# Editing a nanobody against a fungal stress-response A/B barrel protein

The starting design was a nanobody (VHH) that sat against a short helix and the preceding loop of a stress-response A/B barrel domain-containing protein from leotiomyceta. All structures and binding effects described here were computed, not measured.

Target sequence, possibly one domain of the protein: MASKQIHRVTMFKIPSPVDQKRLIDLYRGLPDRALKDGKRYILSAAVGPTFDDARNQGYTLAAFTMFETEDDMKYYDEQCSEHAEIKKLARSLQIPKPMMVYFQNAL

Starting nanobody, numbered sequentially along the chain: QVQLQESGGGLVQPGGSLRLSCAASGSISSIDYLGWYRQPPGKQREWVATISRSGSTKYADSVKGRFAISRDNAKNTVYLQMNDLKPEDTAVYYCNAYTPSLLSWGQGTQVTVSS

Modelled complex:
Amino acid sequence: MASKQIHRVTMFKIPSPVDQKRLIDLYRGLPDRALKDGKRYILSAAVGPTFDDARNQGYTLAAFTMFETEDDMKYYDEQCSEHAEIKKLARSLQIPKPMMVYFQNAL
Amino acid sequence: QVQLQESGGGLVQPGGSLRLSCAASGSISSIDYLGWYRQPPGKQREWVATISRSGSTKYADSVKGRFAISRDNAKNTVYLQMNDLKPEDTAVYYCNAYTPSLLSWGQGTQVTVSS
């Protein structure tokens, strides 16, 4: 059966615009820099500050990453050095735990 | 690399005002973000205010309407005007500067709000 790509959304409550930008800069070029077994494995990435909207529930930064397989996302979580730097910065910011969900396109 | 030095801290009564200054060792005109953080006694450092290269400002909810950040590129200085000070504003205040190639912090200046 054709691969069911994994869509991952991570949302952060980062009050400081500087801290938002620092995290955005770590996402810059992530699909080109992050390798699994020497090959690119992140299909796409997007990140940005959220727009002001009453429904945003205090989330200020949203990130999206996409993977071919759940195993690739597991590698992202457990072994990817580029993602480790993102997590290290996020932990240092003293912010609430980000919300993370992942899913396959049901359409 | 830019060095940052804060000044203007001190002891002030509740309801009072202080103006903090942050002098940079070089040009701040190309720095993407300049800002202020504070570390209250026994607590972790928290963000206070940020001013972008274009002059756009943002503030933490706890200081909105009471604090104003500004920058003077000709003097390479960032200011924090603090009005209607409260005991919970007591902290060491740090200036910072950020671009992708540079994250600099000042040494800090103590602000104490106490009767």
């Amino acid at each position: 059966m054709a691969s069911k790509q994994i869509h991952r959304v991570t949302m952060f409550k980062i009050p400081s615009p500087v801290d938002q930008k620092r995290l955005i800069d770590l996402y810059r070029g992530l699909p080109d820099r992050a390798l699994k077994d020497g090959k690119r494995y992140i299909l796409s990435a997007a990140v940005g500050p959220t727009f002001d909207d009453a429904r945003n529930q205090g989330y200020t930064l949203a990130a999206f990453t996409m993977f071919e397989t759940e195993d690739d996302m597991k590698y992202y979580d457990e072994q990817c050095s580029e993602h480790a730097e993102i997590k290290k910065l996020a932990r240092s910011l003293q912010i609430p735990k980000p919300m993370m969900v992942y899913f396959q396109n049901a359409l | 690399q830019v060095q940052l030095q804060e000044s203007g801290g001190g002891l002030v009564q509740p309801g009072g005002s202080l103006r903090l200054s942050c002098a940079a060792s070089g040009s701040i005109s190309s720095i993407d973000y300049l800002g202020w953080y504070r570390q209250p006694p026994g607590k972790q450092r928290e963000w206070v205010a940020t001013i972008s290269r274009s002059g756009s400002t943002k503030y933490a909810d706890s200081v909105k309407g009471r604090f104003a950040i500004s920058r003077d590129n000709a003097k390479n200085t960032v200011y924090l005007q603090m009005n209607d000070l409260k005991p919970e504003d007591t902290a060491v205040y740090y200036c910072n500067a950020y671009t992708p190639s540079l994250l600099s912090w000042g040494q800090g200046t103590q602000v104490t709000v106490s009767s």

The binder's framework met the target's loops: W47 rested on P15, S16 and the helix residue P17, Y37 hydrogen-bonded to S16 and the helix residue D19, and Q44 touched Q94. Along the helix, the binder's T50 and K58 (CDR2) lay against P17, and Y33 (CDR1) covered V18 and K21. In CDR3, Y98 lay across target V18, K21 and R22 and hydrogen-bonded to D25, while P100 touched D25 and L103 touched R22.

Every edit was to the binder, and each mutant was built on and compared with the incumbent, the best design so far.

## 1. Y33H, S52K and Y98F

Incorporating Y33H, S52K and Y98F was predicted to reduce affinity. No reliable bound structure emerged. Phenylalanine could not reproduce Y98's hydrogen bond to target D25, and histidine offered V18 and K21 a smaller, more polar ring. S52, in CDR2, had made no stable contact. The edits' separate effects were unresolved.

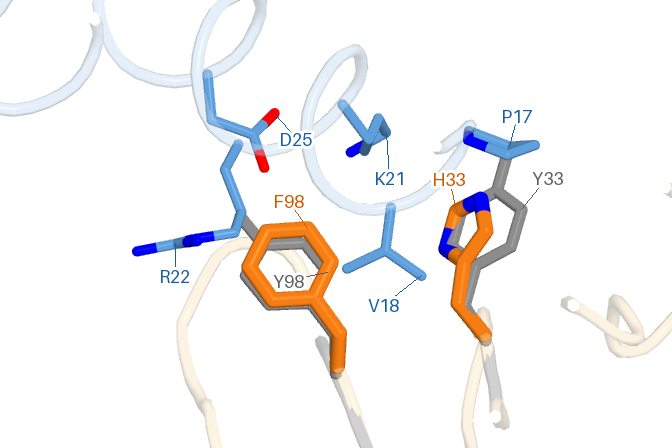
Y98F and Y33H near target V18, K21, R22 and D25, with old side chains in gray, new ones in orange and target residues in blue. Here and below, any dashes link polar atoms that lie close in one sampled model; some don't hold up in repeat predictions, and the text doesn't count them.

## 2. Y33F and T50D

According to the prediction, the mutant with Y33F and T50D bound worse than the incumbent. Its placement was uncertain. Phenylalanine retained a ring at position 33, but aspartate put a charge where threonine had met the target's nonpolar P17, a plausible mismatch.

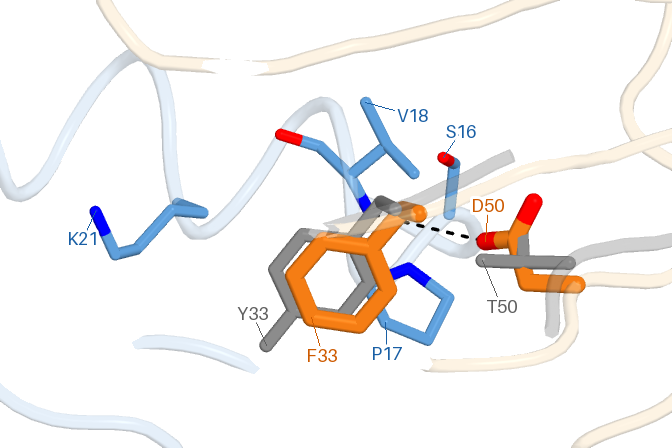
T50D and Y33F near target P17, V18 and K21.

## 3. T50L and N96M

Following T50L and N96M, predicted binding was weaker. The model found no dependable pose. T50 had rested on target P17, and N96 in CDR3 had only grazed V18. Hydrophobic replacements should suit such partners in principle, so any misfit may have been one of shape.

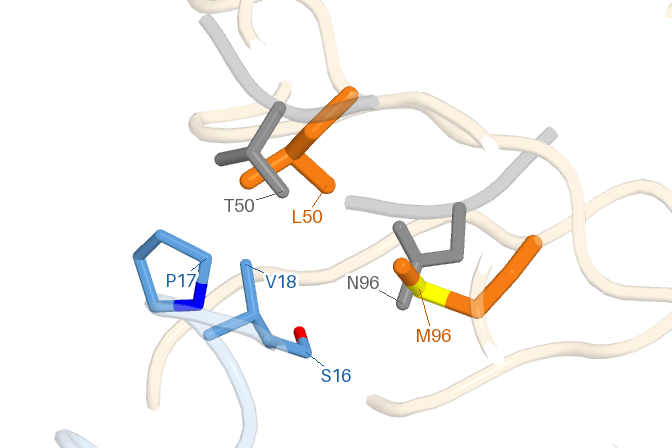
T50L and N96M near target S16, P17 and V18.

## 4. L34I and S101M

For L34I with S101M, the predicted call was enhanced binding. Position 34 in CDR1 had no stable contact before or after. In CDR3, S101 had also lacked one, whereas methionine reached target D25 and L26, and P100 loosened its contact with D25. The long, flexible side chain may have helped by covering more of the helix, although it was not tested alone. Both edits were carried forward.

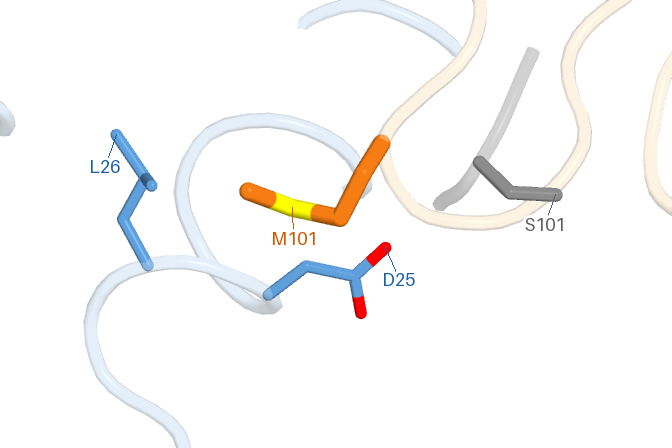
S101M beside target D25 and L26.

## 5. Y33F and T50F

Incorporating Y33F and T50F was predicted to reduce affinity sharply. The complex could not be modelled with confidence. Both rings were chemically reasonable partners for the target's P17, V18 and the hydrocarbon stem of K21, and the earlier contacts did not explain the loss.

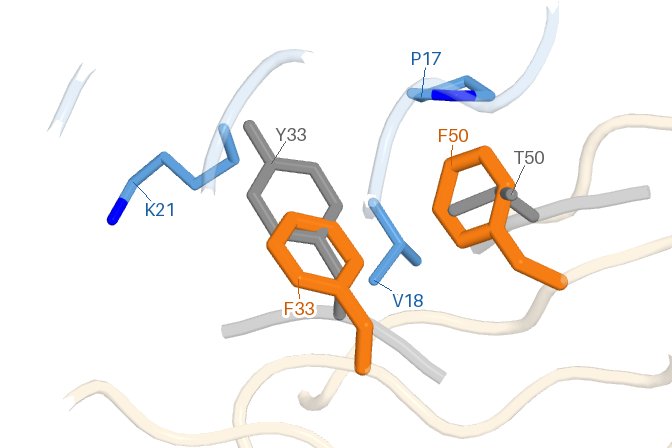
Y33F and T50F near target P17, V18 and K21.

## 6. Y33F and R53S

According to the prediction, the mutant with Y33F and R53S bound far worse than the incumbent. No convincing pose was found. Y33F removed only a hydroxyl from the ring on target V18 and K21, and R53 in CDR2 had no lasting contact, leaving the cause unclear.

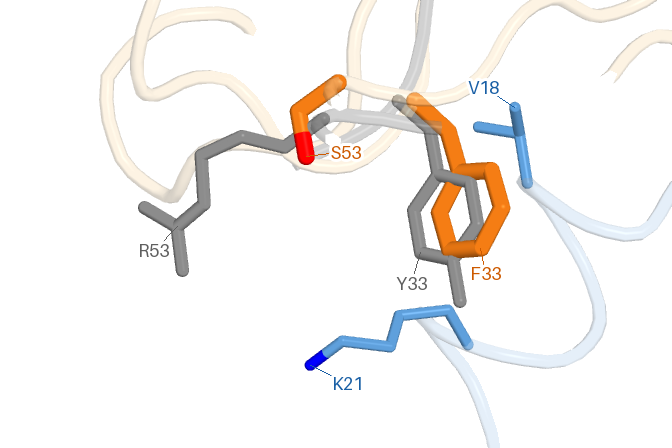
The Y33F and R53S mutant near target V18 and K21.

## 7. Y33S and Y98I

Following Y33S and Y98I, predicted binding was much weaker. The binder had no well-defined position. The edits removed the rings covering target V18, K21 and R22, along with the hydroxyl that bonded to D25, probably leaving the helix poorly covered.

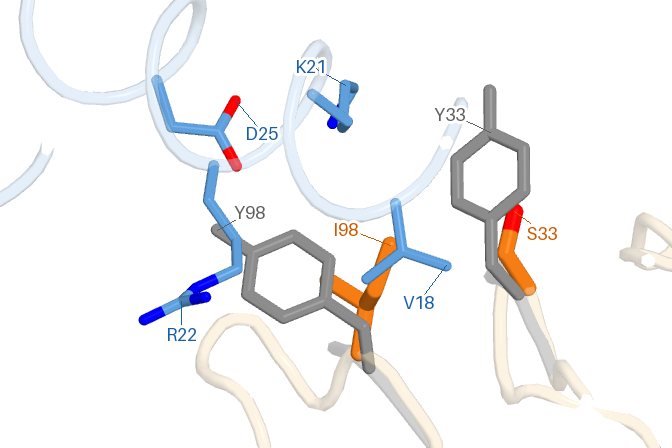
Y98I and Y33S near target V18, K21, R22 and D25.

## 8. Y33I and Y98D

For Y33I with Y98D, the predicted call was greatly reduced binding. The pose was again unreliable. Isoleucine kept position 33 hydrophobic. Aspartate at 98 might have attracted target K21 or R22, but it gave up the ring's broad surface and could have been repelled by D25.

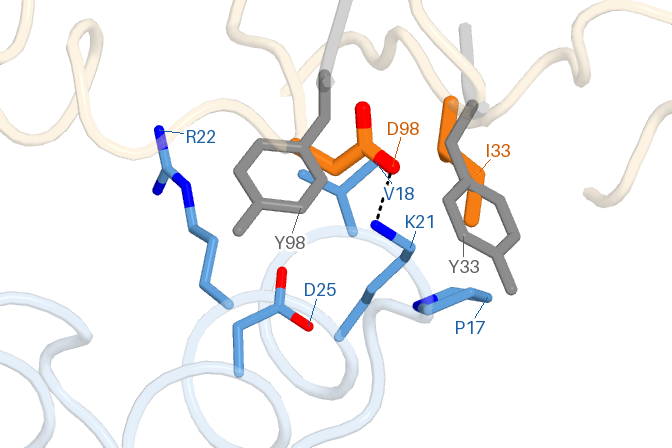
Y98D and Y33I near target V18, K21, R22 and D25.

## 9. Y33F, T50F and T99D

Incorporating Y33F, T50F and T99D was predicted to lower affinity markedly. No trustworthy structure resulted. T99, in CDR3, had made no regular contact, and an acid there did not rescue the phenylalanine pair of mutant 5.

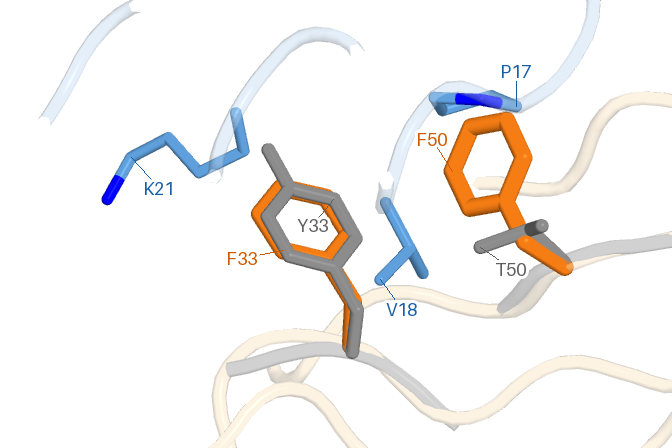
Y33F and T50F near target P17, V18 and K21.

## 10. T50L, Y98D and P100A

According to the prediction, the mutant with T50L, Y98D and P100A bound far worse than the incumbent. Its pose was unresolved. Leucine replaced threonine at target P17, and alanine replaced a proline that only brushed K21 and D25. Losing Y98's packing and hydrogen bond was the likeliest cause, though this was not isolated.

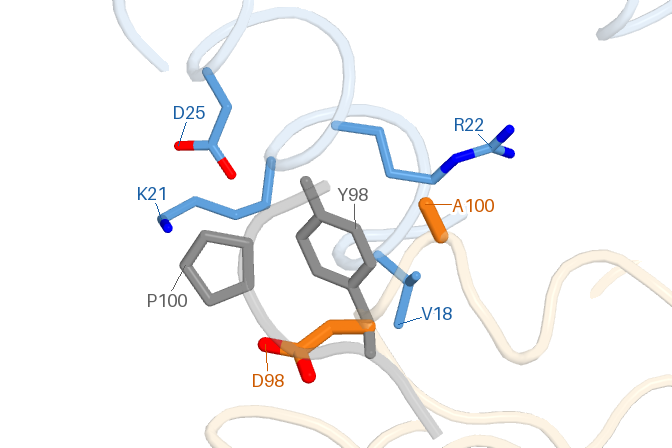
Y98D and P100A near target V18, K21, R22 and D25.

## 11. Y33F and K58L

Following Y33F and K58L, predicted binding was far weaker. The model did not settle on an interface. K58 had lain against target P17, and the shorter, branched leucine may have matched it less well, but the effect could not be separated from that of Y33F.

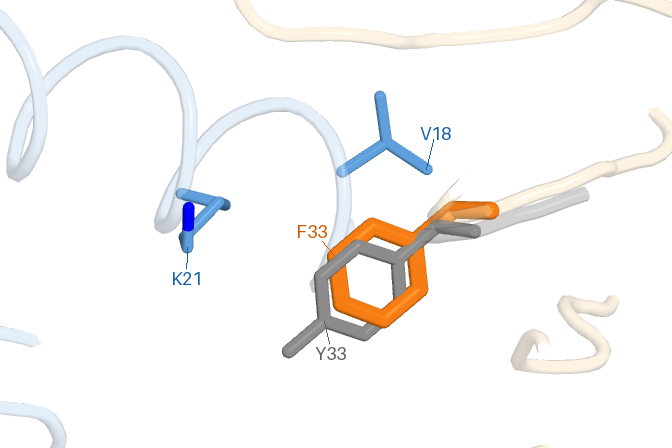
Y33F beside target V18 and K21.

## 12. Y33F, S52A and T99D

For Y33F with S52A and T99D, the predicted call was a large loss of binding. No credible pose remained. Of the three original residues, only Y33 had engaged the target consistently, and its ring was kept, so the contacts offered no explanation.

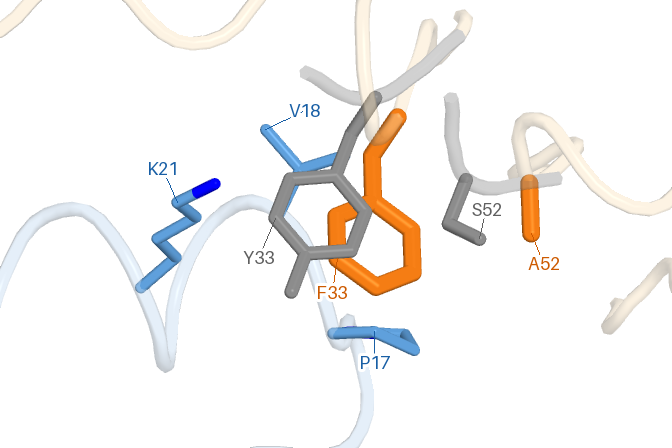
Y33F and S52A near target P17, V18 and K21.

## 13. Y98R and L103F

Incorporating Y98R and L103F was predicted to reduce affinity substantially. The binder could not be placed reliably. Arginine might have paired with target D25, but it also brought positive charge toward K21 and R22. Phenylalanine added bulk where L103 had rested on R22. Either could have disturbed the fit.

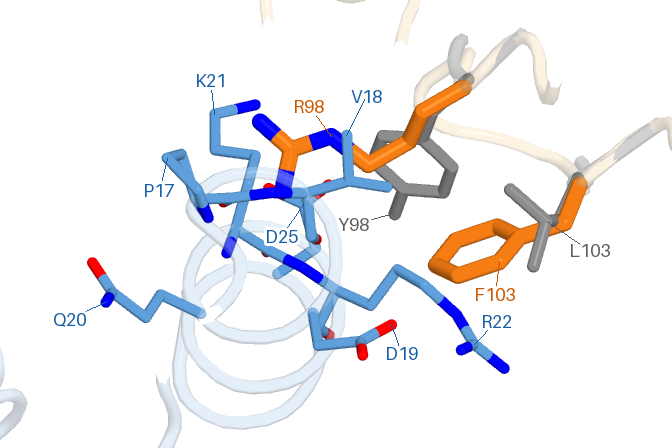
Y98R and L103F near target V18, K21, R22 and D25.

## 14. Y33F and P100K

According to the prediction, the mutant with Y33F and P100K bound better than the incumbent. F33 covered target V18 and K21 as tyrosine had, so the hydroxyl was dispensable here. K100 made no stable contact, whereas proline had brushed K21 and D25. The contacts did not explain the gain. Since Y33F had fared poorly with other partners, removing the proline may have let CDR3 settle more favorably. Both edits were kept.

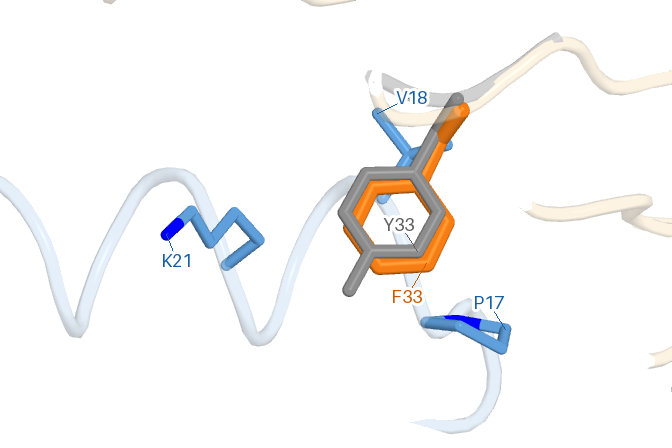
Y33F beside target P17, V18 and K21.

## 15. T50V and M101H

Following T50V and M101H, predicted binding was weaker than the incumbent's. Valine still met target P17 and histidine still met D25, but the binder's Y37 no longer packed against S16. This suggested a small shift at the framework, attributable to neither edit alone.

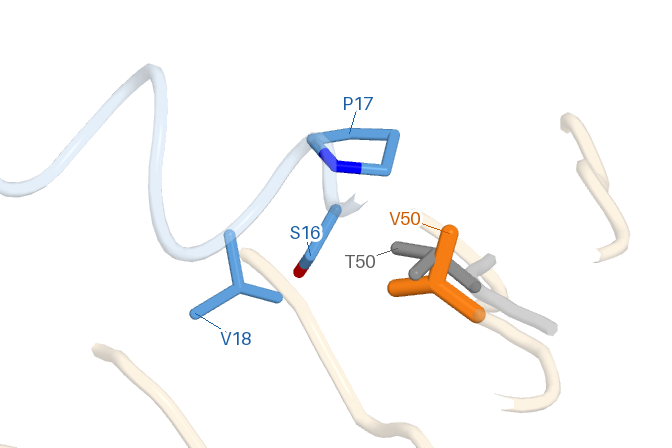
T50V beside target S16, P17 and V18.

## 16. N96H and L103V

For N96H with L103V, the predicted call was much reduced binding. H96 pressed on target V18, which asparagine had only skimmed, and the smaller V103 still reached R22. The binder's T50 gained contact with V18, while Y37 lost its packing on S16. Extra bulk at 96 may have displaced the helix; the added contacts brought no net benefit.

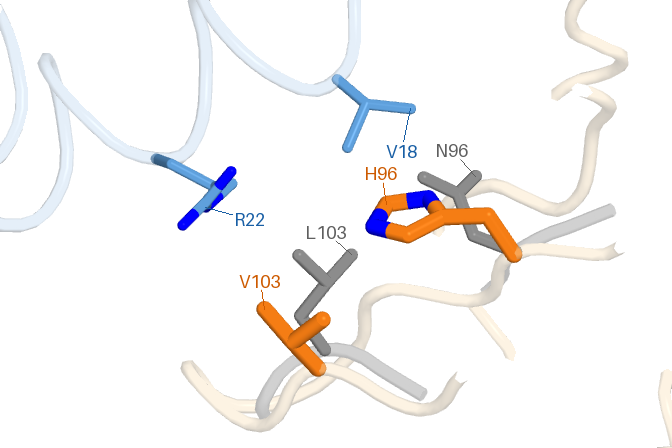
L103V and N96H near target V18 and R22.

## 17. F33I and N96M

Incorporating F33I and N96M was predicted to reduce affinity. I33 kept target V18 and K21 and added P17, and M96 made firmer contact with V18. However, the binder's Y37 and Q44 lost their packing on S16 and Q94, respectively. As in mutant 16, filling the space near V18 appeared to come at the framework's expense.

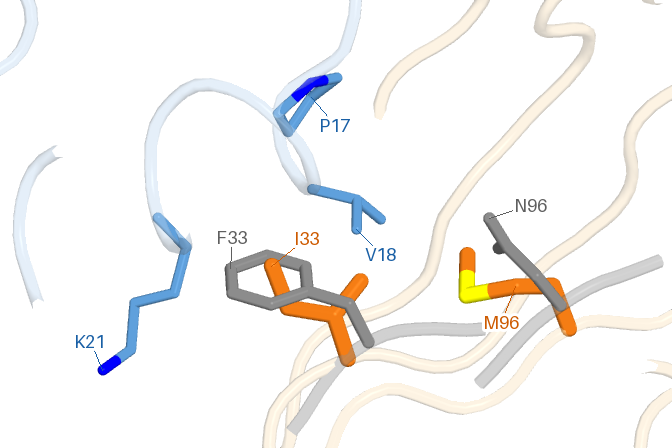
F33I and N96M near target P17, V18 and K21.

## 18. F33I, K58N and L103G

According to the prediction, the mutant with F33I, K58N and L103G bound far worse than the incumbent. No dependable complex was obtained. I33 had been compatible with a pose in mutant 17, which pointed toward the shortened side chain at target P17 (K58N) or the missing one at R22 (L103G).

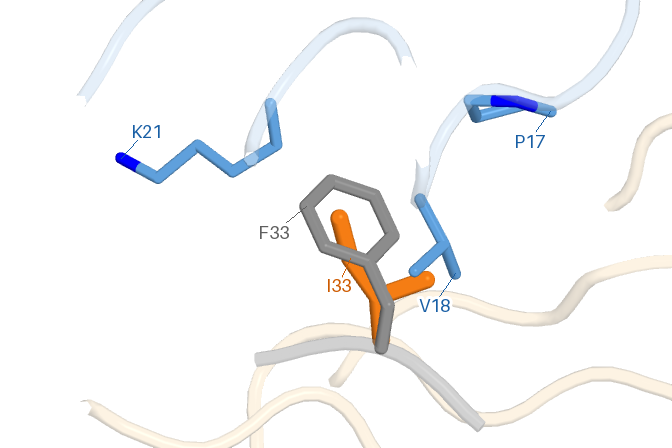
F33I beside target P17, V18 and K21.

## 19. T50F, R53S and T99D

Following T50F, R53S and T99D, predicted binding was stronger than the incumbent's. F50 kept threonine's contact with target P17 and extended to V18, plausibly covering more nonpolar surface. The binder's Y98 moved off V18 and packed against D25. Positions 53 and 99 had no stable contact before or after. All three edits had appeared in poorer mutants lacking K100, so their value seemed to depend on context. They were retained.

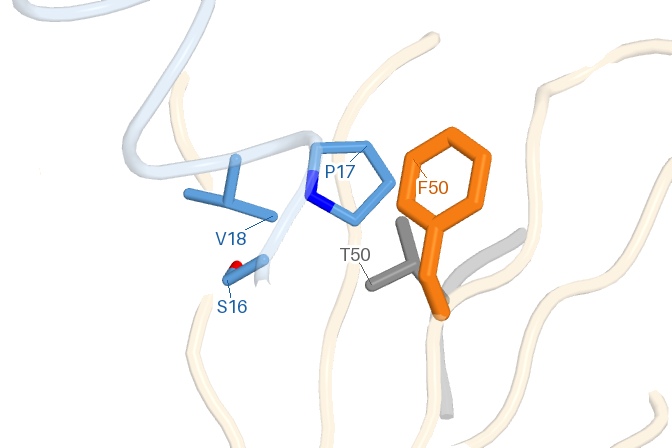
T50F beside target S16, P17 and V18.

## The best design and what the target favors

Mutant 19 was the best design, carrying Y33F, L34I, T50F, R53S, T99D, P100K and S101M. It was predicted to bind far better than the start, although confidence in its interface was only moderate.

Final sequence: QVQLQESGGGLVQPGGSLRLSCAASGSISSIDFIGWYRQPPGKQREWVAFISSSGSTKYADSVKGRFAISRDNAKNTVYLQMNDLKPEDTAVYYCNAYDKMLLSWGQGTQVTVSS

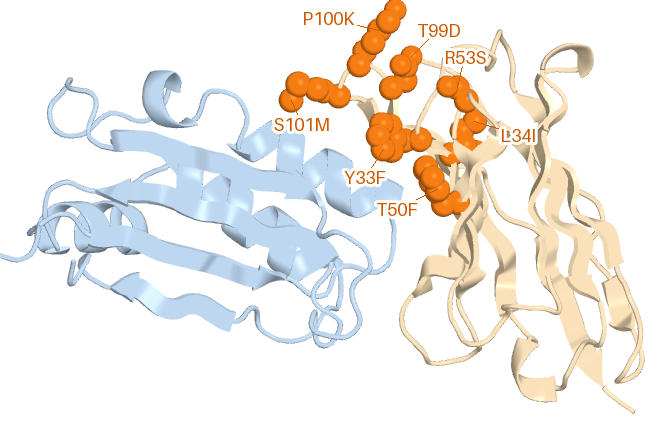
The final complex, with the target in pale blue, the binder in pale orange and side chains differing from the start as orange spheres.

The predictions favored nonpolar cover for the target's P17, V18 and the stem of K21, supplied by the binder's F33 and F50, with K58 alongside P17. Further along the helix, they favored Y98, whose ring lay on K21 and R22 and which hydrogen-bonded to D25, flanked by M101 on D25 and L103 on R22. The framework's W47 on P15 to P17, Y37 bonding to S16 and D19, and Q44 on Q94 completed the interface, but these residues were never varied.

The predictions argued against replacing Y98, K58 or L103, enlarging N96, placing an acid at position 50, or loosening Y37's packing on S16. These were inferences, because every mutant combined edits. The phenylalanines at 33 and 50 were favored only with lysine in place of P100, so the predictions supported that combination rather than any one edit.